# Nanobody replacements against a Jiangella DNA glycosylase

The target was a DNA-3-methyladenine glycosylase 2 family protein from Jiangella.

Target sequence: MRPNLERIPGGGDALAEQVLRDLPAVVDDAALARLGRPAVLALGRYSARLVVVALRTRSARLLRDALTAAAVSEQLGMVDPRDTMVGLAPHLHVARELGLDAPRLFAEVAGRLPAGDVATLLRTFGARTDVRLPGFGWRIVDTPDGPDLAPA

Starting nanobody, numbered sequentially along the chain: EVQLVESGGGVVQPGGSLRLSCAASGFTISRYSLSWVRQAPGKGPEWVSSISGRRGIKLYADSVKGRFTISRDNSKNTLYLQMNSLRPEDTALYYCARDQWGDYDYTLDVSSQGTLVTVSS

Modelled complex:
């Protein structure tokens, strides 16, 4: 007997919304483990939709939620830089379009995670996209703790 | 040339234990999320457990929490599932798979034959 090779169902937007509401202030490995795989997939998909809505409605709150959902979902994703994962570039772009302090917003979200290391997220982001972030007014700088964002 | 080969299935009585193994070749298991999936006769596939590639975070379906333990041995490039306190409803064909994340969809990269676990008296 051969397995069904297509896909295992993930959760929907309602699950993602509930997960975001119920997240603790600091999301440690135990909290990530309690989510289960359907919730993680739901968060990733929800983030992609929510970032568009945040831009359309100019909602800083929805953007923060979208960024949080993406960052949580990435904690359980692939570590190989050559694999595709939901990047944070669209979220940072929207932050700039809305006139928000993108480095501060990014740092707030990253600080809630076990890998709350901004450098880890930037390495993932930089390996997949333009490391200078042209058009955003930001550049990647090296620090003793790894890459970080600085004003251009 | 990615290969996943499961083993360790068999017939066991309720309350018994089995350990499934999944040997990987063609890729390094520590660089990917890996999952166990099962399919009971006449049912669709059911996710059982995952271990994340980067942080090694272990996730379990509610139906198996406390009874099953996922683990990996990176030096042997092998994934394991320790199944304790087995019940008749755990009877299924068990597959291991490499998790491939898409943009908005999820697809398991499953190419193995699976290993049968039968729990009956």
């Amino acid at each position: 007997m051969r397995p069904n090779l297509e896909r295992i169902p993930g959760g929907g937007d309602a699950l993602a919304e509930q997960v975001l509401r119920d997240l603790p202030a600091v999301v440690d490995d135990a909290a990530l483990a309690r989510l289960g795989r359907p919730a993680v997939l739901a968060l990733g998909r929800y983030s992609a939709r929510l970032v568009v809505v945040a831009l359309r409605t100019r909602s800083a709150r929805l953007l923060r939620d979208a960024l949080t959902a993406a960052a949580v979902s990435e904690q359980l994703g692939m570590v190989d830089p050559r694999d595709t994962m939901v990047g944070l570039a669209p979220h940072l772009h929207v932050a700039r379009e809305l006139g928000l302090d993108a480095p501060r917003l990014f740092a707030e979200v990253a600080g809630r995670l076990p890998a709350g290391d901004v450098a880890t997220l930037l390495r993932t982001f930089g390996a997949r996209t333009d490391v200078r972030l042209p058009g955003f007014g930001w550049r990647i700088v090296d620090t003793p703790d790894g890459p970080d964002l600085a004003p251009a | 040339e990615v290969q996943l080969v499961e083993s360790g299935g068999g017939v066991v009585q309720p309350g018994g234990s089995l350990r499934l193994s999944c040997a990987a070749s063609g890729f390094t298991i520590s660089r990917y999320s890996l999952s166990w999936v099962r399919q009971a006769p006449g049912k669709g596939p059911e996710w059982v457990s995952s271990i994340s590639g980067r942080r090694g975070i272990k996730l379990y379906a509610d139906s198996v929490k406390g009874r099953f333990t996922i683990s990996r041995d990176n030096s042997k490039n092998t994934l394991y599932l320790q199944m304790n306190s087995l019940r008749p409803e755990d009877t299924a064909l068990y597959y291991c798979a490499r998790d491939q994340w898409g943009d908005y969809d999820y697809t398991l990269d499953v190419s193995s034959q699976g290993t049968l676990v039968t729990v009956s008296s």

All structures and outcomes here were computed, and none was checked by experiment.

## The long CDR3 loop and the target's Arg37 helix

With R54K, D103F and Y106F installed, the nanobody was predicted to be an inferior binder to its parent, the starting design. In the parent, Arg54 lay against target Val79, Asp103 had no steady partner, and Tyr106 hydrogen-bonded to target Arg37 while packing against it and Leu41. The mutant could not be placed reliably, so contacts did not explain the loss.

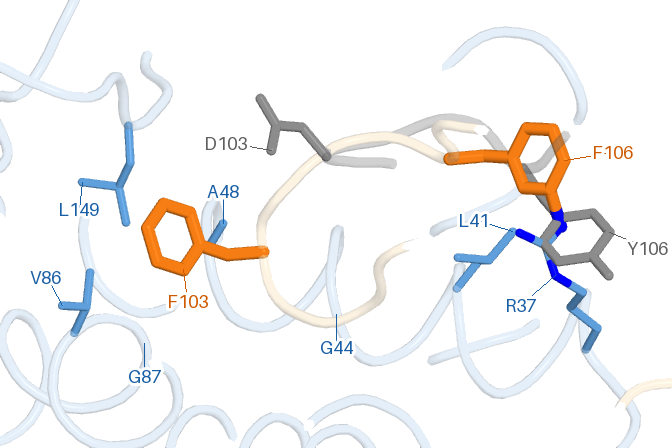
Y106F and D103F near target Arg37, Leu41 and Val86, with old side chains gray, new ones orange and target residues blue. Each close-up shows one of several predicted models, with close polar atoms joined by dashes; the text counts only contacts that most of the models share.

What L34M, W101L and Y104G did, basically, was reduce predicted binding. The parent's Trp101 had rested on target Leu41 and Met78, and its Tyr104 on target Arg45 and Ala48. Removing both aromatic rings may have cost that packing, but the mutant's pose was too uncertain to tell.

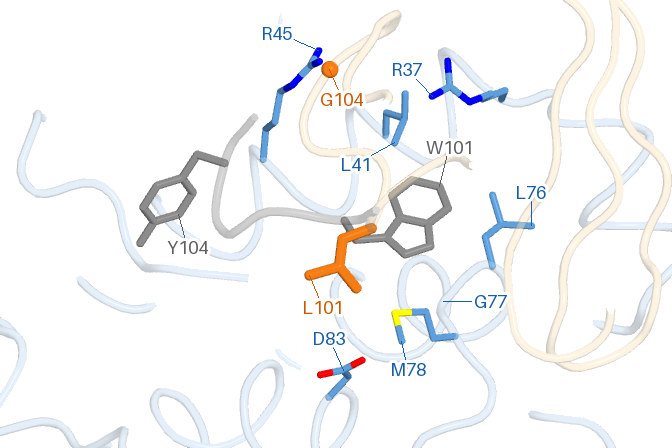
W101L and Y104G with target Leu41, Arg45 and Met78.

Following L34M, G102Y and Y106F, the target was expected to be bound better than by the parent, and this mutant became the new parent. Neither Met34 nor Tyr102 touched the target steadily. Phe106, lacking a hydroxyl, gave up the hydrogen bond to target Arg37, and binder Pro45 left target Ile8 as the pose shifted. These contacts did not account for the gain.

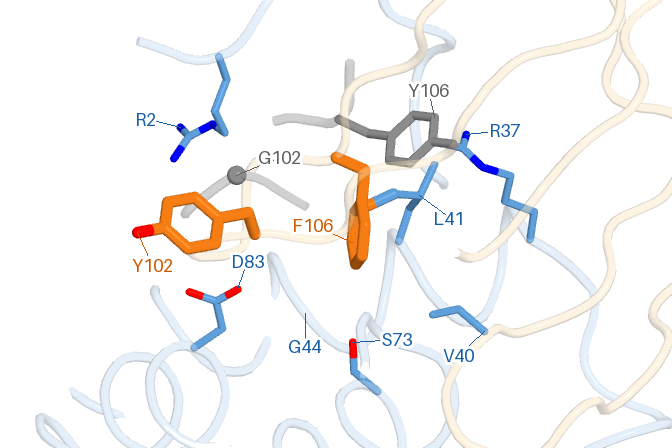
Y106F and G102Y with target Arg37, Val40 and Leu41.

S33L, G53A and D103F rendered the binder far more potent at binding in the model, and all were carried into the next parent. Leu33 traded serine's hydrogen bond to the backbone of target Leu76 for packing against that residue, while Ala53 stayed peripheral. Where Asp103 had found no steady partner, Phe103 met target Val86, Gly137, Trp138 and Pro151, a nonpolar patch that probably suited a ring better than a carboxylate. The pose shifted, bringing binder Tyr104 onto target Trp138. No replacement could be credited alone, and D103F had also been part of the unsuccessful first mutant.

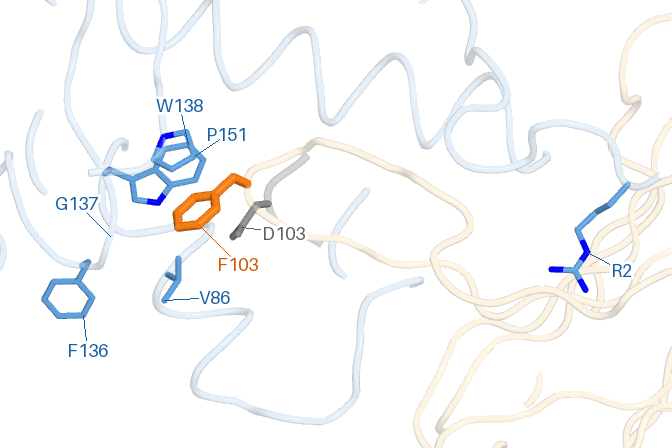
D103F with target Val86, Gly137, Trp138 and Pro151.

## Around target Trp138 and Ile8

With S35W, F103M and D105E installed, the nanobody was modelled as a far inferior binder. Met103 kept much of the ring's packing but lost target Val86, and Glu105 had no steady contact. Bulky Trp35 pressed against target Ile8 and Arg37, which may explain why the pose shifted and binder Asp99 lost its salt bridge to that arginine.

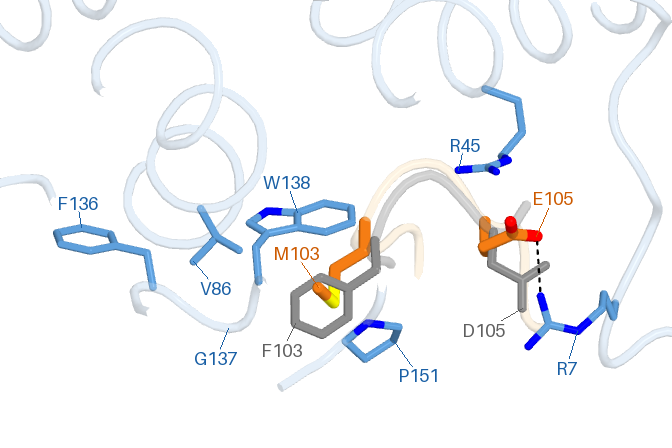
F103M and D105E with target Arg7, Val86 and Trp138.

What R55Y, F103I and Y104L did was sharply reduce computed binding, leaving no dependable pose. The parent's Arg55 had formed a salt bridge with target Asp29 and a hydrogen bond with target Gln75. Its Tyr104 had packed against target Gly44, Ala48, Gly87 and Trp138 and hydrogen-bonded to the Gly87 backbone. Replacing both, along with binder Phe103, probably weakened separate anchors at once.

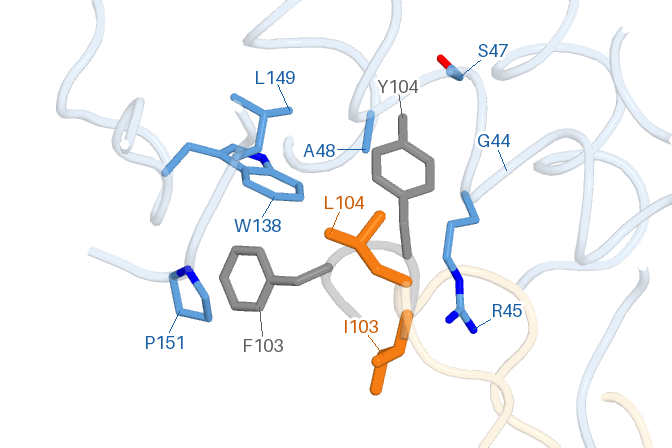
Y104L and F103I laid onto the parent's pose, near target Gly44, Ala48 and Trp138.

Following A53P, I57L and L108S, the target was predicted to be bound far worse than by the parent. Leu57 preserved the packing against target Asp29 and Leu32, and Pro53 only grazed the surface. Small, polar Ser108 lost leucine's contact with target Ile8. In the shifted pose, binder Pro45 and Tyr95 also left the target's N-terminal loop, and binder Arg54 lost its salt bridge to target Asp117.

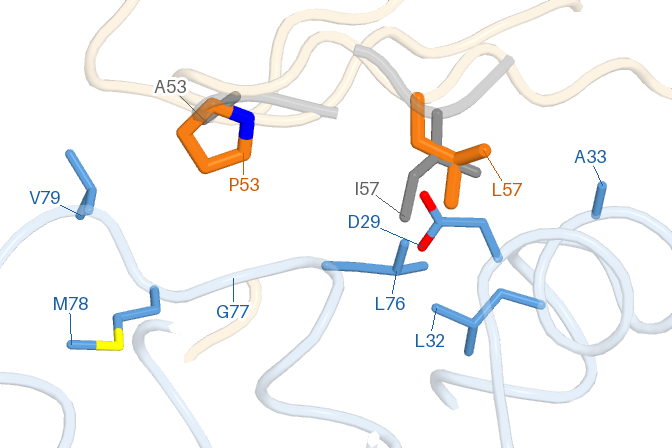
I57L and A53P with target Asp29, Leu32 and Leu76.

## Binder position 104 and its neighbours

L33I, Y104G and D105S rendered the binder less potent in predicted binding. Ile33 still lay against target Leu76, and Ser105 was as marginal as the aspartate had been. Gly104 merely brushed target Gly44 and Arg45, so the missing tyrosine packing and hydrogen bond seemed the likeliest cause.

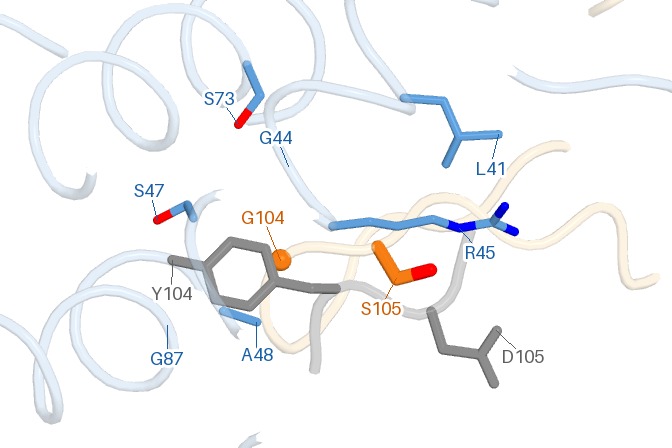
Y104G and D105S with target Gly44, Arg45 and Gly87.

With W101Y, Y104G and L108D installed, the mutant was expected to be an inferior binder. Tyr101 settled against target Ser73 and Gly77, whereas tryptophan had only skimmed target Glu74. That apparently did not compensate for Gly104 and Asp108 losing all steady contact, and a carboxylate was a poor match for the target's nonpolar Ile8.

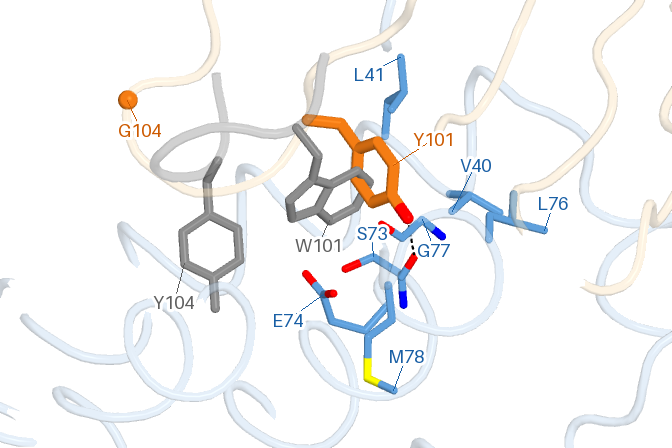
W101Y and Y104G with target Ser73, Glu74 and Gly77.

What F103W, Y104V and L108W did, in essence, was greatly reduce modelled binding. The pose moved, and Trp103 sat loosely by target Leu41 and Ala48, away from the Trp138 patch. Val104 made only glancing contacts, and Trp108 did not retain target Ile8. Hydrophobic character alone seemed insufficient without a matching shape.

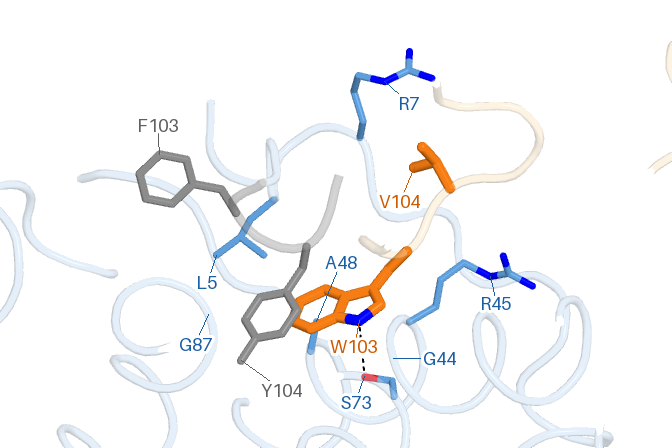
Y104V and F103W near target Gly44, Arg45 and Ala48, with the parent laid onto the mutant's pose.

Following L33V, R54Y and Y104F, the model had the target bound far worse than by the parent. The shorter Val33 hardly reached target Leu76. Tyr54 kept a hydrogen bond to the backbone of target Val79 but could not form the salt bridge to target Asp117. Phe104 lost the hydrogen bond to target Gly87 and its close packing, suggesting that the hydroxyl had helped seat the ring.

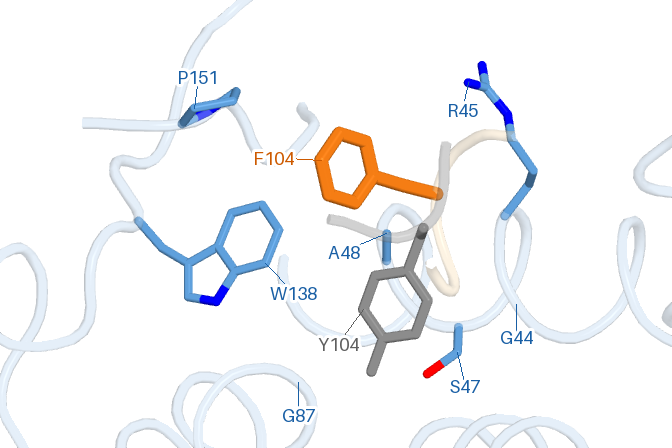
Y104F with target Gly44, Ala48, Gly87 and Trp138.

F103G, Y104G and T107Y rendered the nanobody less potent in computed binding. Both rings' packing vanished, although Gly104 formed a backbone-to-backbone hydrogen bond with target Arg45. Tyr107 lay along target Leu5, Glu6 and Arg7, a stretch that threonine had scarcely reached, and may have offset some of the loss.

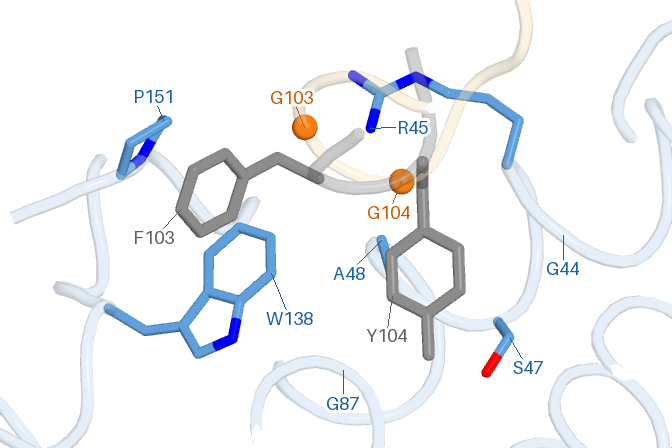
Y104G and F103G with target Arg45, Gly87 and Trp138.

With S50W, F103R and L108I installed, the prediction was a far inferior binder. Trp50 added packing against target Arg37, Val40 and Leu76, but the pose shifted and Ile108 moved from target Ile8 to Pro3 and Leu5. Arg103 retained only target Trp138, consistent with a charged side chain fitting that nonpolar patch poorly.

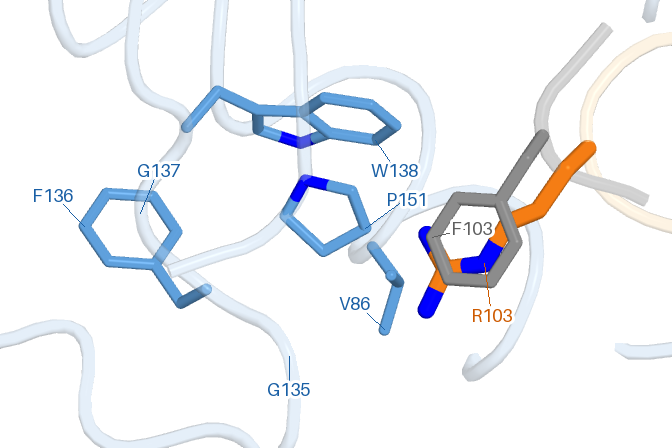
F103R with target Val86, Trp138 and Pro151.

What R31E, F103G and Y104G did was severely reduce expected binding. The glycines again surrendered the aromatic packing, while Glu31, like the arginine, made only faint contact. The drop was larger than when these glycines came with T107Y. Either that tyrosine had helped or a negative charge near target Asp80 hurt, and the comparison could not separate the two.

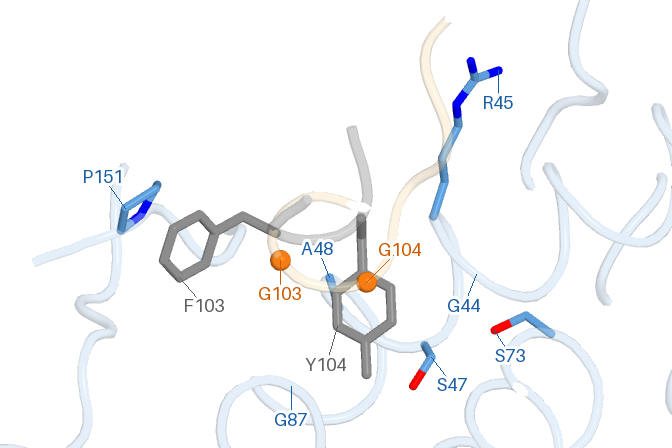
Y104G and F103G with target Gly44, Ala48 and Pro151.

## CDR1, CDR2 and the target surface around Asp29 and Leu76

Following Y32A, R55H and Y104R, the target was computed to be bound far worse than by the parent. Ala32 no longer reached target Met78, and the shorter, mostly neutral His55 lost the links to target Asp29 and Gln75. Arg104 held only target Ala48. Any of these losses could have contributed.

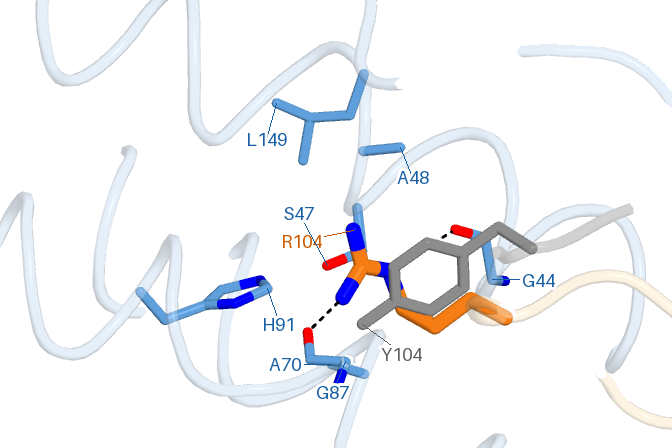
Y104R with target Gly44, Ala48 and Gly87.

R54Y, L59R and F106M rendered the binder far less potent in predicted binding. The parent's Arg54 had paired with target Asp117, its Leu59 had covered target Ala33, Gly36 and Leu76, and its Phe106 had leaned on target Leu41. Losing a salt bridge and putting charge on a nonpolar surface were plausible costs, but no trustworthy pose emerged to support either.

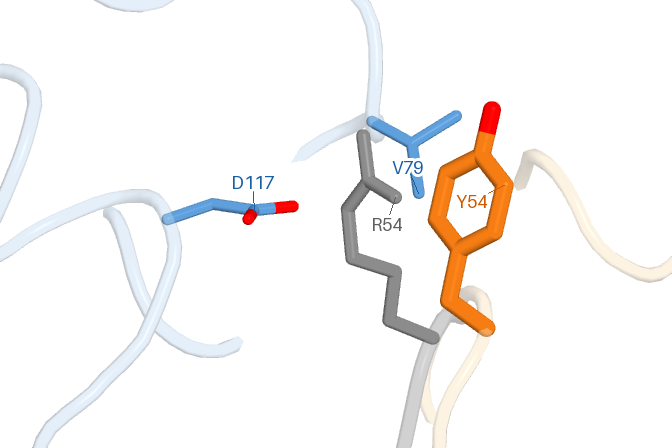
R54Y laid onto the parent's pose, beside target Val79 and Asp117.

With R31E, L33I and T107Y installed, the nanobody proved a far inferior binder in the model. Ile33 packed against target Leu76 and Gly77, Tyr107 gained target Leu5 and Arg7, and Glu31 remained marginal. Binder Tyr95 and Phe103 lost target Pro3 and Gly137, respectively, which hardly explained so large a drop. Both mutants containing R31E fared very badly, hinting at repulsion from target Asp80.

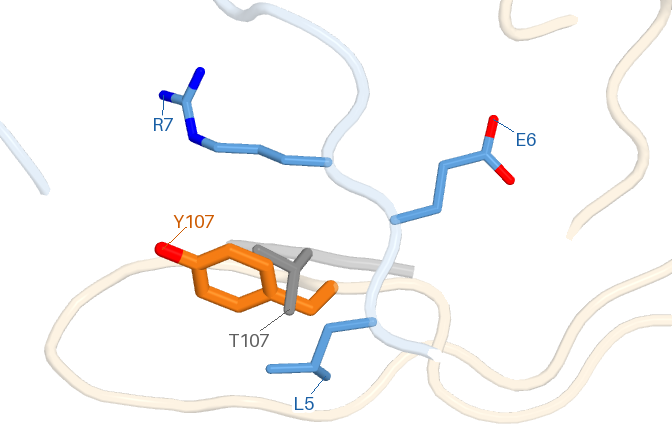
T107Y with target Leu5, Glu6 and Arg7.

What R55G, K58Y and L59V did, basically, was cut predicted binding steeply. Gly55 lost the salt bridge to target Asp29 and the hydrogen bond to target Gln75. The smaller Val59 let go of target Ala33, which position 58 only grazed before and after. With CDR3 unaltered, this suggested that the CDR2 side mattered in its own right.

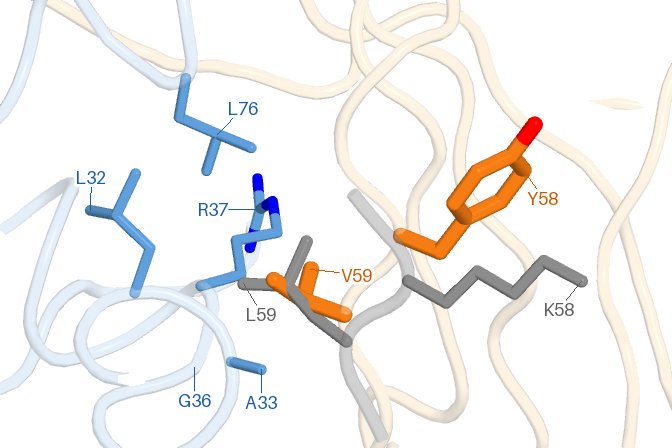
L59V and K58Y with target Ala33, Gly36 and Leu76.

## The whole interface

The best design was the fourth mutant, carrying S33L, L34M, G53A, G102Y, D103F and Y106F. It was predicted to bind far better than the start, with moderate confidence in the modelled interface.

Final sequence: EVQLVESGGGVVQPGGSLRLSCAASGFTISRYLMSWVRQAPGKGPEWVSSISARRGIKLYADSVKGRFTISRDNSKNTLYLQMNSLRPEDTALYYCARDQWYFYDFTLDVSSQGTLVTVSS

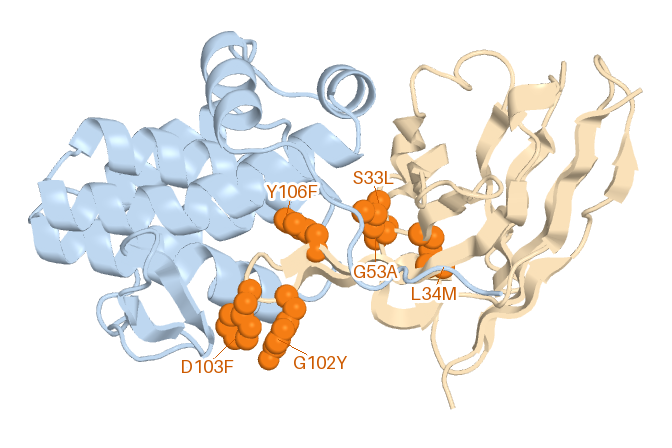
The final complex, with the target pale blue, the binder pale orange and side chains that differ from the start as orange spheres.

Because replacements always came in groups, preferences at single positions remained inferences. In CDR3, the predictions favored Phe103 on the target's nonpolar Trp138 patch, and Tyr104 with its hydrogen bond to target Gly87. On the CDR2 side, they favored long, positive side chains, with Arg54 facing target Asp117 and Arg55 facing target Asp29. Binder Asp99 supplied the opposite pairing with target Arg37.

Medium-sized nonpolar side chains suited much of the remaining surface: binder Leu33 and Leu59 against target Leu76, and binder Leu108 with Val37 and Pro45 around target Ile8. Binder Tyr32 and Phe106 added aromatic packing on target Met78 and Leu41, respectively.

The predictions disfavored mutants that reshaped the rings at binder positions 103 and 104, removed either CDR2 arginine, introduced charge at 59 or 108, or placed glutamate at 31. Mutants with tryptophan at 35, 50 or 108 also shifted the pose and fared far worse, even where the bulk made new contacts.